The target is a tetratricopeptide repeat protein from Planktothrix.

Target sequence: MTPEQKKAEAARLFNQGIEEFYRSQYPQALQSWQQALTIYREIGDRQGEGNVLGNLGIAYYSLGFTTAINI

Starting minibinder sequence: DEEPREVEMNGRTLTRISSKAETDEDGKLSKLEAEVRVTNKDGKVRDYKVVFTLDENGKAKMDVSSSSGEYDESEVLFVKAFIYVEAAELAQ

Predicted complex (target, then binder):
């Protein structure tokens, strides 16, 4: 995949995580955002990484830190 | 982790200037201290010190203070998110 194709996949996963979080599907949202984070880091997309970190941080706070890292 | 980390959040550049992790007697993460630099769109810079702790029951606490003397409540939310994820990666 080209960097542009990877960026598009990361954006899809980011938005999927938002939808899953809105529906209270928290394990799925965390998985989607973790996958997006991996891609954004791989391609060096600092803005995409920052957007995902914001939502992951909210999830860790909302669910409880230890609960979130274990689901 | 081994490389300087810099991210863009809400039009701000967040740079982890330094971090120091501590572990308990079982080797589990107990504390993460970090300094985060926030560079705003206008070029203004604020530095924050973050102290993240986990107690013996796994309950997290995060304290953020200004090391540069200025404090912006809204950007601190992004600083917290940045460090929560670093702590999660170290604890996993």

All structures and effects on binding described here come from computation, not from experiment.

The first variant is K80Q. Lys80 sits in the binder's helix and has no steady contact with the target. When K80Q is introduced, the complex is predicted to be tighter. Gln80 makes no steady contact either, so the contacts don't explain the gain. This variant becomes the current lead.

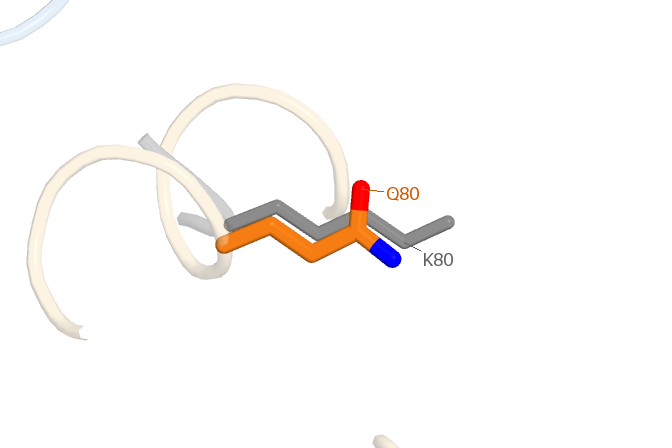
K80Q, with the old side chain in gray and the new one in orange; target residues, blue in these close-ups, are too distant to be drawn. Each close-up shows one of several predicted models, with close polar atoms joined by dashes; a bond that most other predictions lack is treated as absent in the text.

Next come R5F and E6D, in the binder's first strand. Arg5 forms a salt bridge with the target's Glu49 and rests against the like-charged Arg41, while Glu6 forms a salt bridge with the target's Arg46. When the pair is introduced into the current lead, predicted binding is weakened. Phe5 only grazes Arg46, Asp6 trades the salt bridge for a backbone hydrogen bond to Arg46, and the binder's Glu8 stops packing against that arginine. Losing the charge pairs probably hurts, and neither substitution is kept.

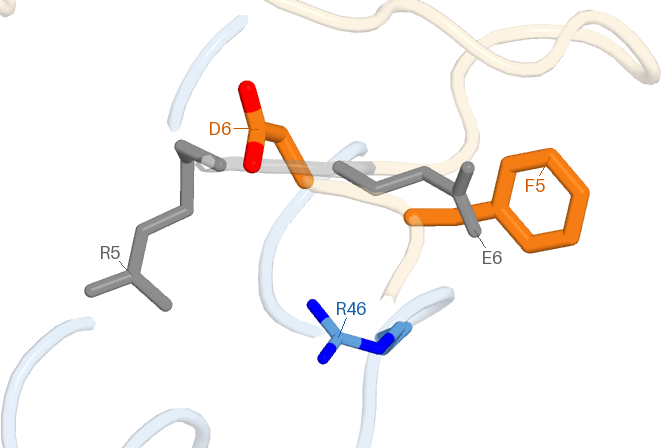
R5F and E6D near the target's Arg46, with the old binder laid onto the new pose.

Two changes are made to the binder: R5K and E89D. Arg5 lies between the target's Arg41 and Glu49, and Glu89, in the helix, forms a salt bridge with Arg41. The predicted outcome for binding is a steep decline. Asp89 keeps its bridge, but Lys5 loses Glu49 while staying near Arg41's positive charge. The binder's Glu8 also loses its backbone hydrogen bond with Arg46 and its contact with Gln47. Preserving charge is apparently not enough when reach and shape change. The pair is dropped.

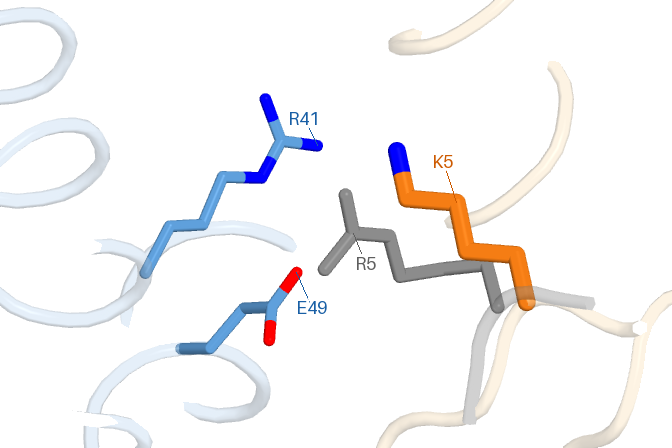
R5K beside the target's Arg41 and Glu49.

F82N and Y84M replace two aromatic residues in the binder's helix, where Phe82 touches the target's Leu53 and Tyr84 touches its Tyr60. Under these substitutions, predicted affinity goes down sharply. The variant cannot be placed on the target with confidence, so there are no new contacts to read. The rings may be needed to cover this hydrophobic surface, though their roles can't be separated here. The current lead stays.

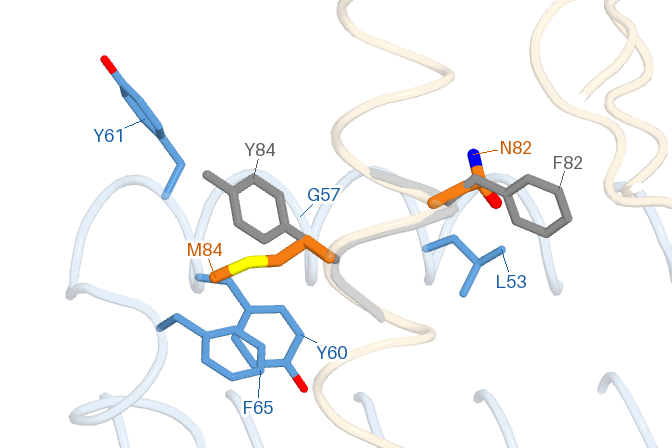
F82N and Y84M laid onto the earlier design's pose, near the target's Leu53, Tyr60, Tyr61 and Phe65.

E8I returns to the first strand, where Glu8 makes a backbone-to-backbone hydrogen bond with the target's Arg46 and lies against Arg46 and Gln47. The modeled complex suggests that E8I tightens binding. Ile8 keeps all these contacts. A backbone bond doesn't need glutamate's charge, and isoleucine, which favors strands, may steady this segment while giving the target's side chains a nonpolar surface to rest on. E8I joins the current lead.

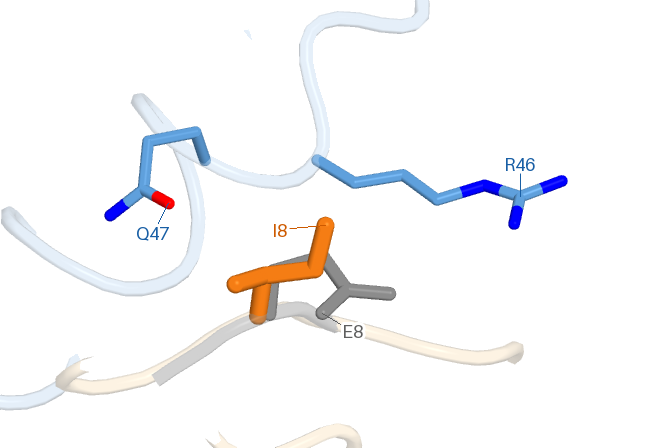
E8I beside the target's Arg46 and Gln47.

T39V falls in the binder's third strand, where Thr39 has no lasting contact with the target. Applied to this binder, it is predicted to be roughly neutral. Val39 is similar in shape and likewise makes no steady contact, which fits the result. It is not carried forward.

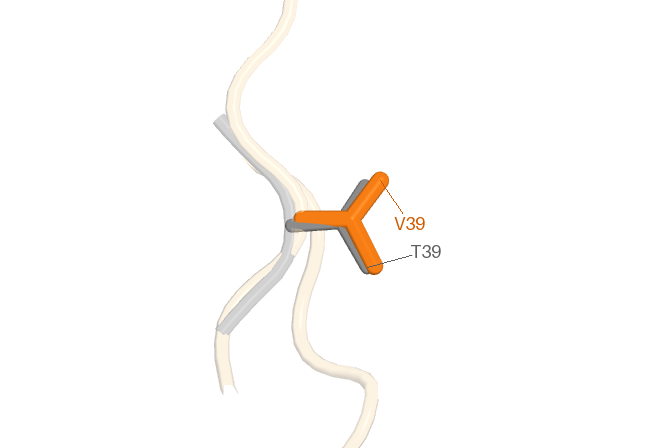
T39V, with no target residue close enough to be drawn.

V7F enlarges a first-strand residue that nestles against the target's Glu49 and Leu53. When V7F is introduced, the modeled complex is much weaker. Phe7 keeps only Leu53, and the effects spread: the binder's Ile8, Phe82 and Gln92 lose their packing with Arg46, Leu53 and Ile69, respectively. Contacts gained elsewhere, including Tyr84 with the target's Tyr61, don't compensate. The ring seems too bulky for this spot and may shift the whole binder. Val7 stays.

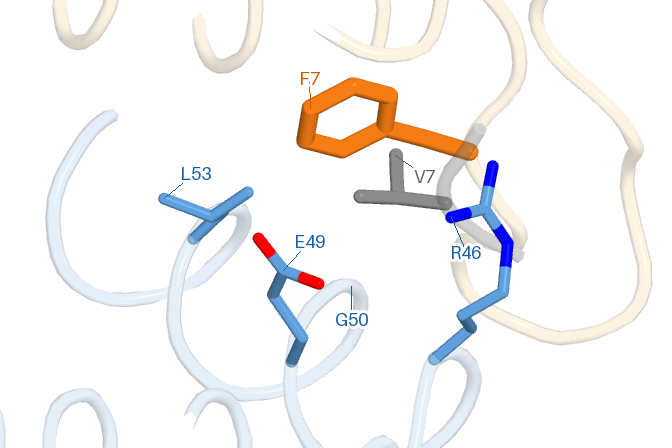
V7F among the target's Arg46, Glu49, Gly50 and Leu53.

E2S alters the loop at the binder's N-terminus, where Glu2 has no steady target contact. When it is introduced into the current lead, predicted binding is left essentially unchanged. Ser2 doesn't engage the target either, so the charge here seems to matter little. The current lead keeps Glu2.

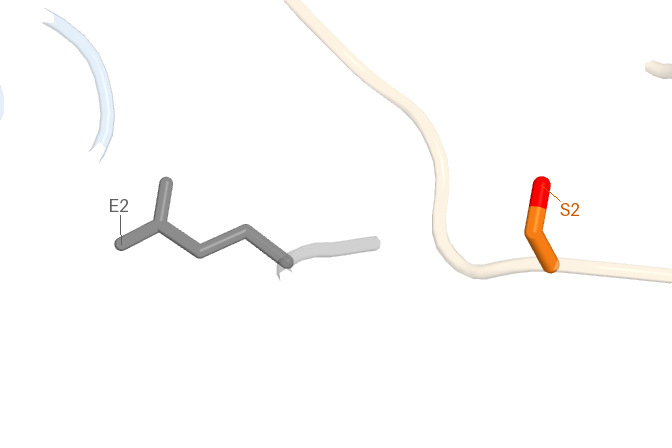
E2S, with the old binder laid onto the new pose and no target residue near enough to be drawn.

The next variant combines E2M with A87K. Glu2 is free of steady contacts, while Ala87, in the binder's helix, sits against the target's Phe65. The predicted outcome for binding is a large decline, and no reliable bound arrangement emerges. Since position 2 tolerates serine, suspicion falls on Lys87, which puts a long, charged side chain where a methyl group meets an aromatic ring. That remains an inference, and both substitutions are discarded.

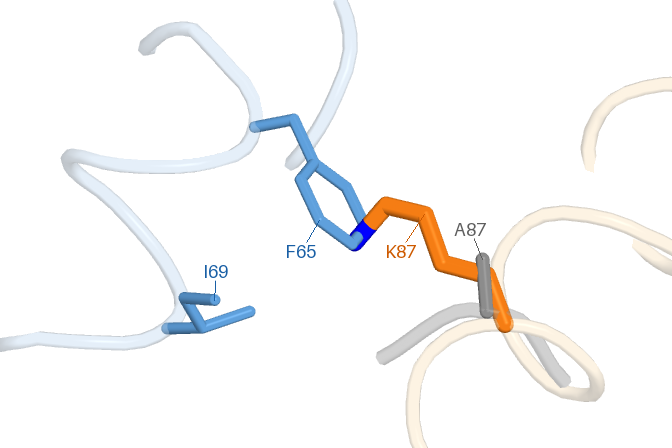
A87K laid onto the earlier design's pose, near the target's Phe65 and Ile69.

R5Y and A81N touch both strand and helix. In the current lead, Arg5 bridges to the target's Glu49, and Ala81 just brushes its Leu53, Gly54 and Gly57. Under this pair, predicted affinity goes up. Tyr5 hydrogen-bonds to both Arg41 and Glu49 and leans on Glu49. Asn81 settles against both glycines and hydrogen-bonds to the backbone of Gly54. The binder's Val7 also gains contact with Gly50, and its Tyr84 with Tyr61.

Tyrosine's hydroxyl, which phenylalanine lacks, can donate and accept hydrogen bonds, plausibly suiting a site with both charges. Glycines, having no side chains, leave the target's backbone accessible to asparagine's amide. Either substitution could account for the gain, and both enter the current lead.

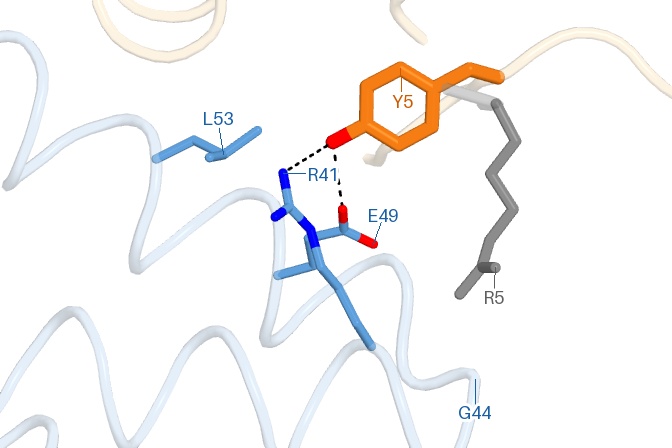
R5Y near the target's Arg41, Gly44, Glu49 and Leu53.

E6D now appears alongside E89Y. The binder's Glu6 lies along the target's Arg46 and forms a salt bridge with it, and Glu89 does its own charge pairing with Arg41. The modeled complex suggests that these substitutions loosen binding considerably. Asp6 keeps the bridge but not the packing, Tyr89 finds no steady partner, and the binder's Asn81 loses its hold on Gly54. Leaving Arg41 without its acidic partner is one likely cost. Neither is kept.

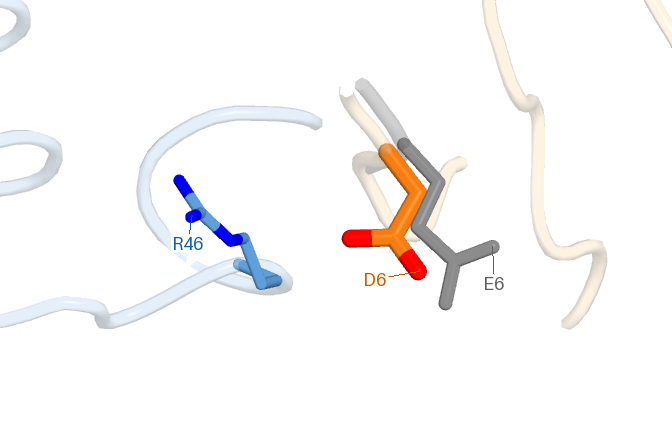
E6D beside the target's Arg46.

Y84N changes a binder helix residue that now touches the target's Tyr60, Tyr61 and Phe65. Applied to the current lead, it is predicted to be strongly detrimental. Asn84 only skims Gly57, Tyr60 and Phe65. Because this substitution comes alone, it is good evidence that Tyr84 matters, probably because a small amide can't cover an aromatic cluster as a broad ring does. Tyr84 stays.

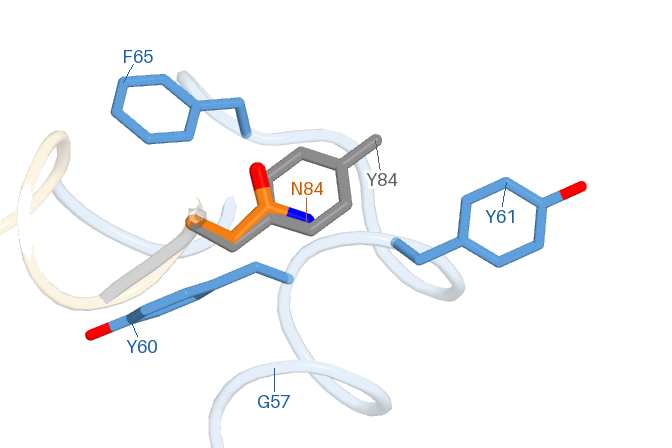
Y84N facing the target's Gly57, Tyr60, Tyr61 and Phe65.

V7Q and M9H make the first strand more polar. Val7 contacts the target's Glu49, Gly50 and Leu53, and Met9 shares Gly50 and Leu53. When both are introduced, the complex is predicted to be far weaker. Gln7 barely reaches Gly50, and His9 only grazes Asn51. The binder's Tyr5 also loses its hydrogen bond to Arg41, and Glu6 lets go of Arg46. Nonpolar packing around Leu53 appears to hold the strand in position for its polar contacts. The pair is dropped.

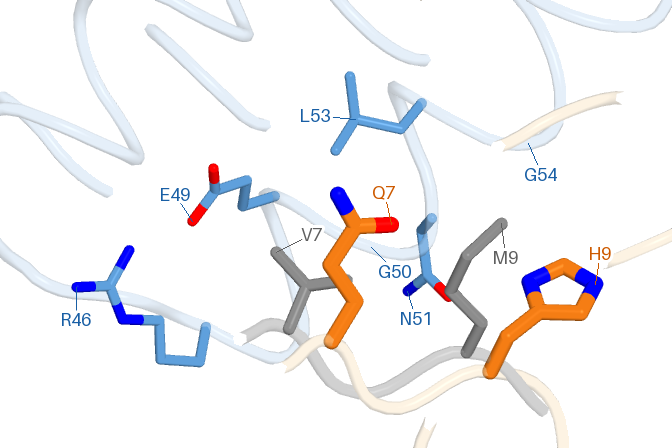
V7Q and M9H near the target's Glu49, Gly50, Asn51 and Leu53.

M9Y is paired with E89D. The binder's Met9 covers the target's Gly50 and Leu53, and Glu89 bridges to Arg41. When these are introduced into the current lead, predicted binding is greatly weakened. Tyr9 lies against Gly50, Asn51 and Gly54 but leaves Leu53, while Asp89 retains the salt bridge. Methionine's flexibility may fit Leu53 better than a rigid ring does. However, both variants carrying E89D fare badly, so the shorter acid could share the blame. The current lead is unchanged.

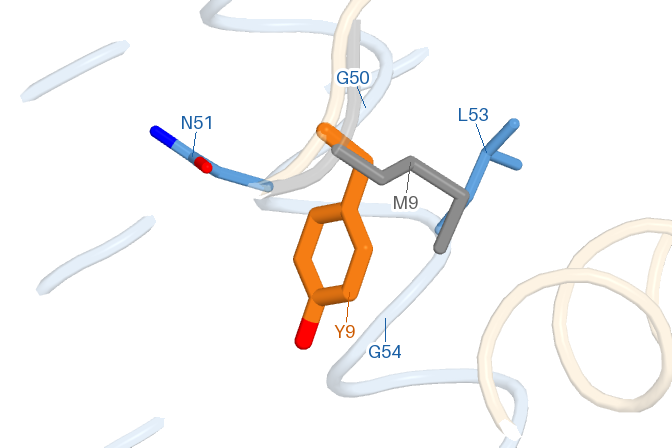
M9Y among the target's Gly50, Asn51, Leu53 and Gly54.

Two more changes are made to the binder: D1S at the N-terminus and S65T in the fifth strand. Neither original residue has a steady target contact. The predicted outcome for binding is an improvement. The new residues make no steady contact either, and Glu6 even loses its packing against the target's Arg46, so the contacts offer no explanation. Both substitutions join the current lead.

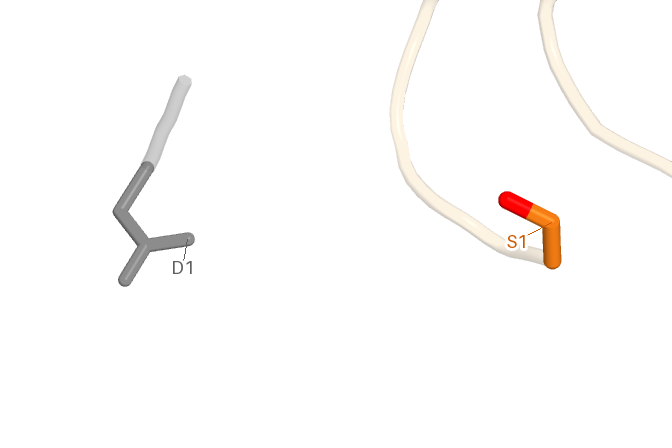
D1S, with the old binder laid onto the new pose and no target residue close enough to be drawn.

Next are E6V and F52Y. The binder's Glu6 forms a salt bridge with the target's Arg46, and Phe52, in the fourth strand, meets the target's Phe65. Under these substitutions, predicted affinity falls steeply. Val6 touches Arg46 but can't pair with its charge. Tyr52 still meets Phe65, yet the binder's Ala60 and Tyr84 lose contact with that ring. The missing bridge, a hydroxyl disturbing the hydrophobic cluster, or both may be responsible. Neither substitution is kept.

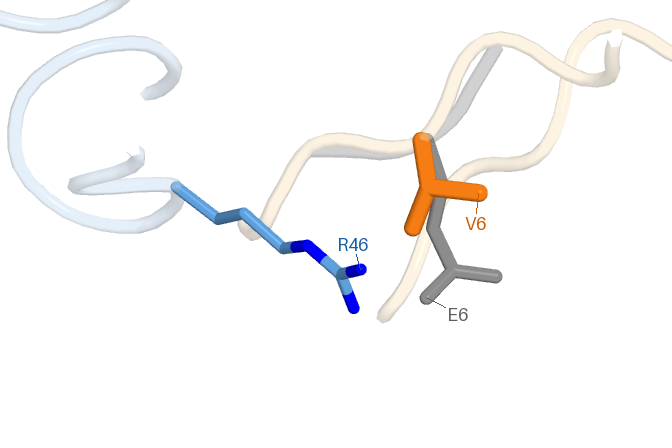
E6V beside the target's Arg46.

E73K and N81V both lie in the binder's helix. Glu73 has no steady target contact, while Asn81 rests on the target's Gly54 and Gly57 and hydrogen-bonds to Gly54's backbone. The modeled complex suggests that the pair loosens binding markedly. Val81 still touches both glycines but loses the hydrogen bond, Lys73 makes no steady contact, and Glu6 regains its packing with Arg46. The lost bond is the visible suspect, though the charge reversal could also matter. The current lead stays.

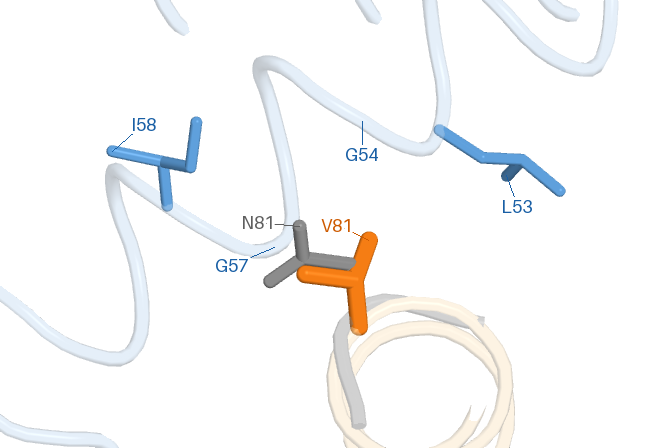
N81V near the target's Leu53, Gly54, Gly57 and Ile58.

N81D and V85I vary the same helix, at the residue bonded to the target's Gly54 and at Val85, which contacts its Leu53, Leu56 and Tyr60. Together they are predicted to be detrimental to binding. Ile85 keeps valine's partners, and Glu6 again packs against Arg46. Asp81 touches both glycines but lacks the hydrogen bond, as expected if asparagine's amide donates it to a backbone carbonyl. Isoleucine's extra bulk may also contribute. The pair is set aside.

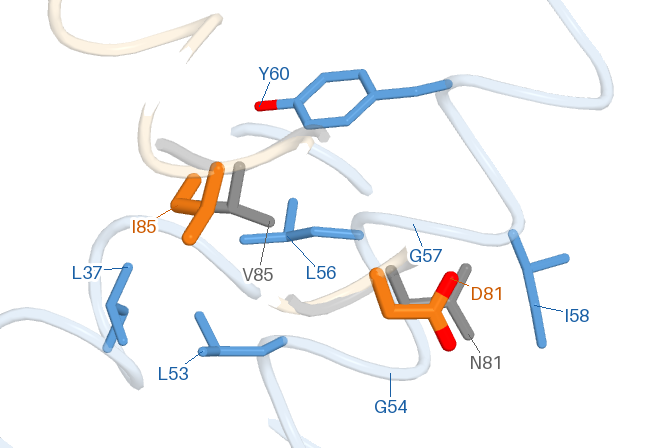
N81D and V85I near the target's Leu53, Gly54, Leu56, Gly57 and Tyr60.

V7I and L54V swap one branched hydrophobic residue for another at two binder sites. Val7 touches the target's Glu49, Gly50 and Leu53, and Leu54, in the fourth strand, touches Phe65. When they are introduced, the complex is predicted to be weaker. Both new residues keep their partners, but the binder's Tyr84 and Ala88 lose contact with Phe65. A shorter residue at 54 may loosen that cluster, or a larger one at 7 may nudge the pose. Neither is carried forward.

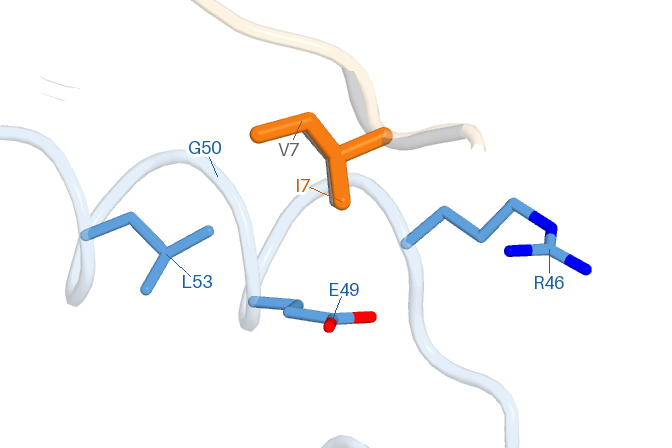
V7I among the target's Arg46, Glu49, Gly50 and Leu53.

The best design overall carries D1S, R5Y, E8I, S65T, K80Q and A81N. It is predicted to bind far better than the starting design, and its interface is modeled with confidence.

Final sequence: SEEPYEVIMNGRTLTRISSKAETDEDGKLSKLEAEVRVTNKDGKVRDYKVVFTLDENGKAKMDVTSSSGEYDESEVLFVQNFIYVEAAELAQ

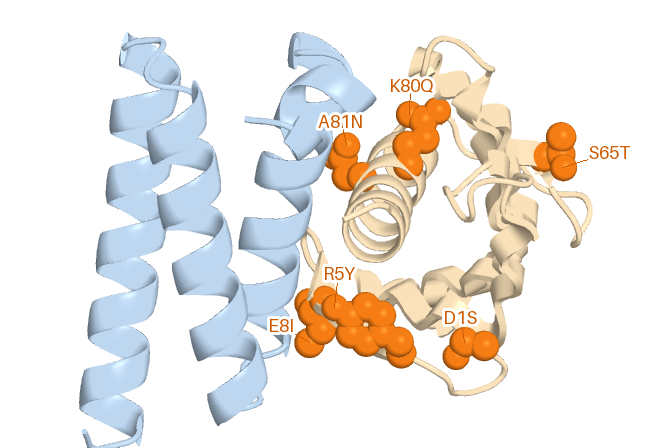
The whole final complex, with the target in pale blue, the binder in pale orange and side chains that differ from the start as orange spheres.

For this target, the predictions favor closely fitted hydrophobic packing with polar contacts alongside. The target's Phe65 is surrounded by the binder's Phe52, Leu54, Ala60, Tyr84, Ala87, Ala88 and Ala91, while its Leu53 is covered by Val7, Met9, Phe82 and Val85. The clearest preferences, each tested alone, are a compact residue over a bulky ring at binder position 7, isoleucine over glutamate at 8, and a broad aromatic over a small amide at 84.

The polar preferences rest on paired substitutions and are less certain. They point to tyrosine at binder position 5 for the target's Arg41 and Glu49, glutamates at 6 and 89 for Arg46 and Arg41, and asparagine at 81 for the backbone of Gly54. The favored design also keeps backbone hydrogen bonds from Ile8 to the target's Arg46 and from Gly58 to its Thr66.

The predictions argue against putting polar or charged side chains into the hydrophobic patches, shortening or removing those glutamates, and giving up the hydrogen bond donor at 81. Even swaps that look conservative deserve caution where the binder meets Leu53 and Phe65.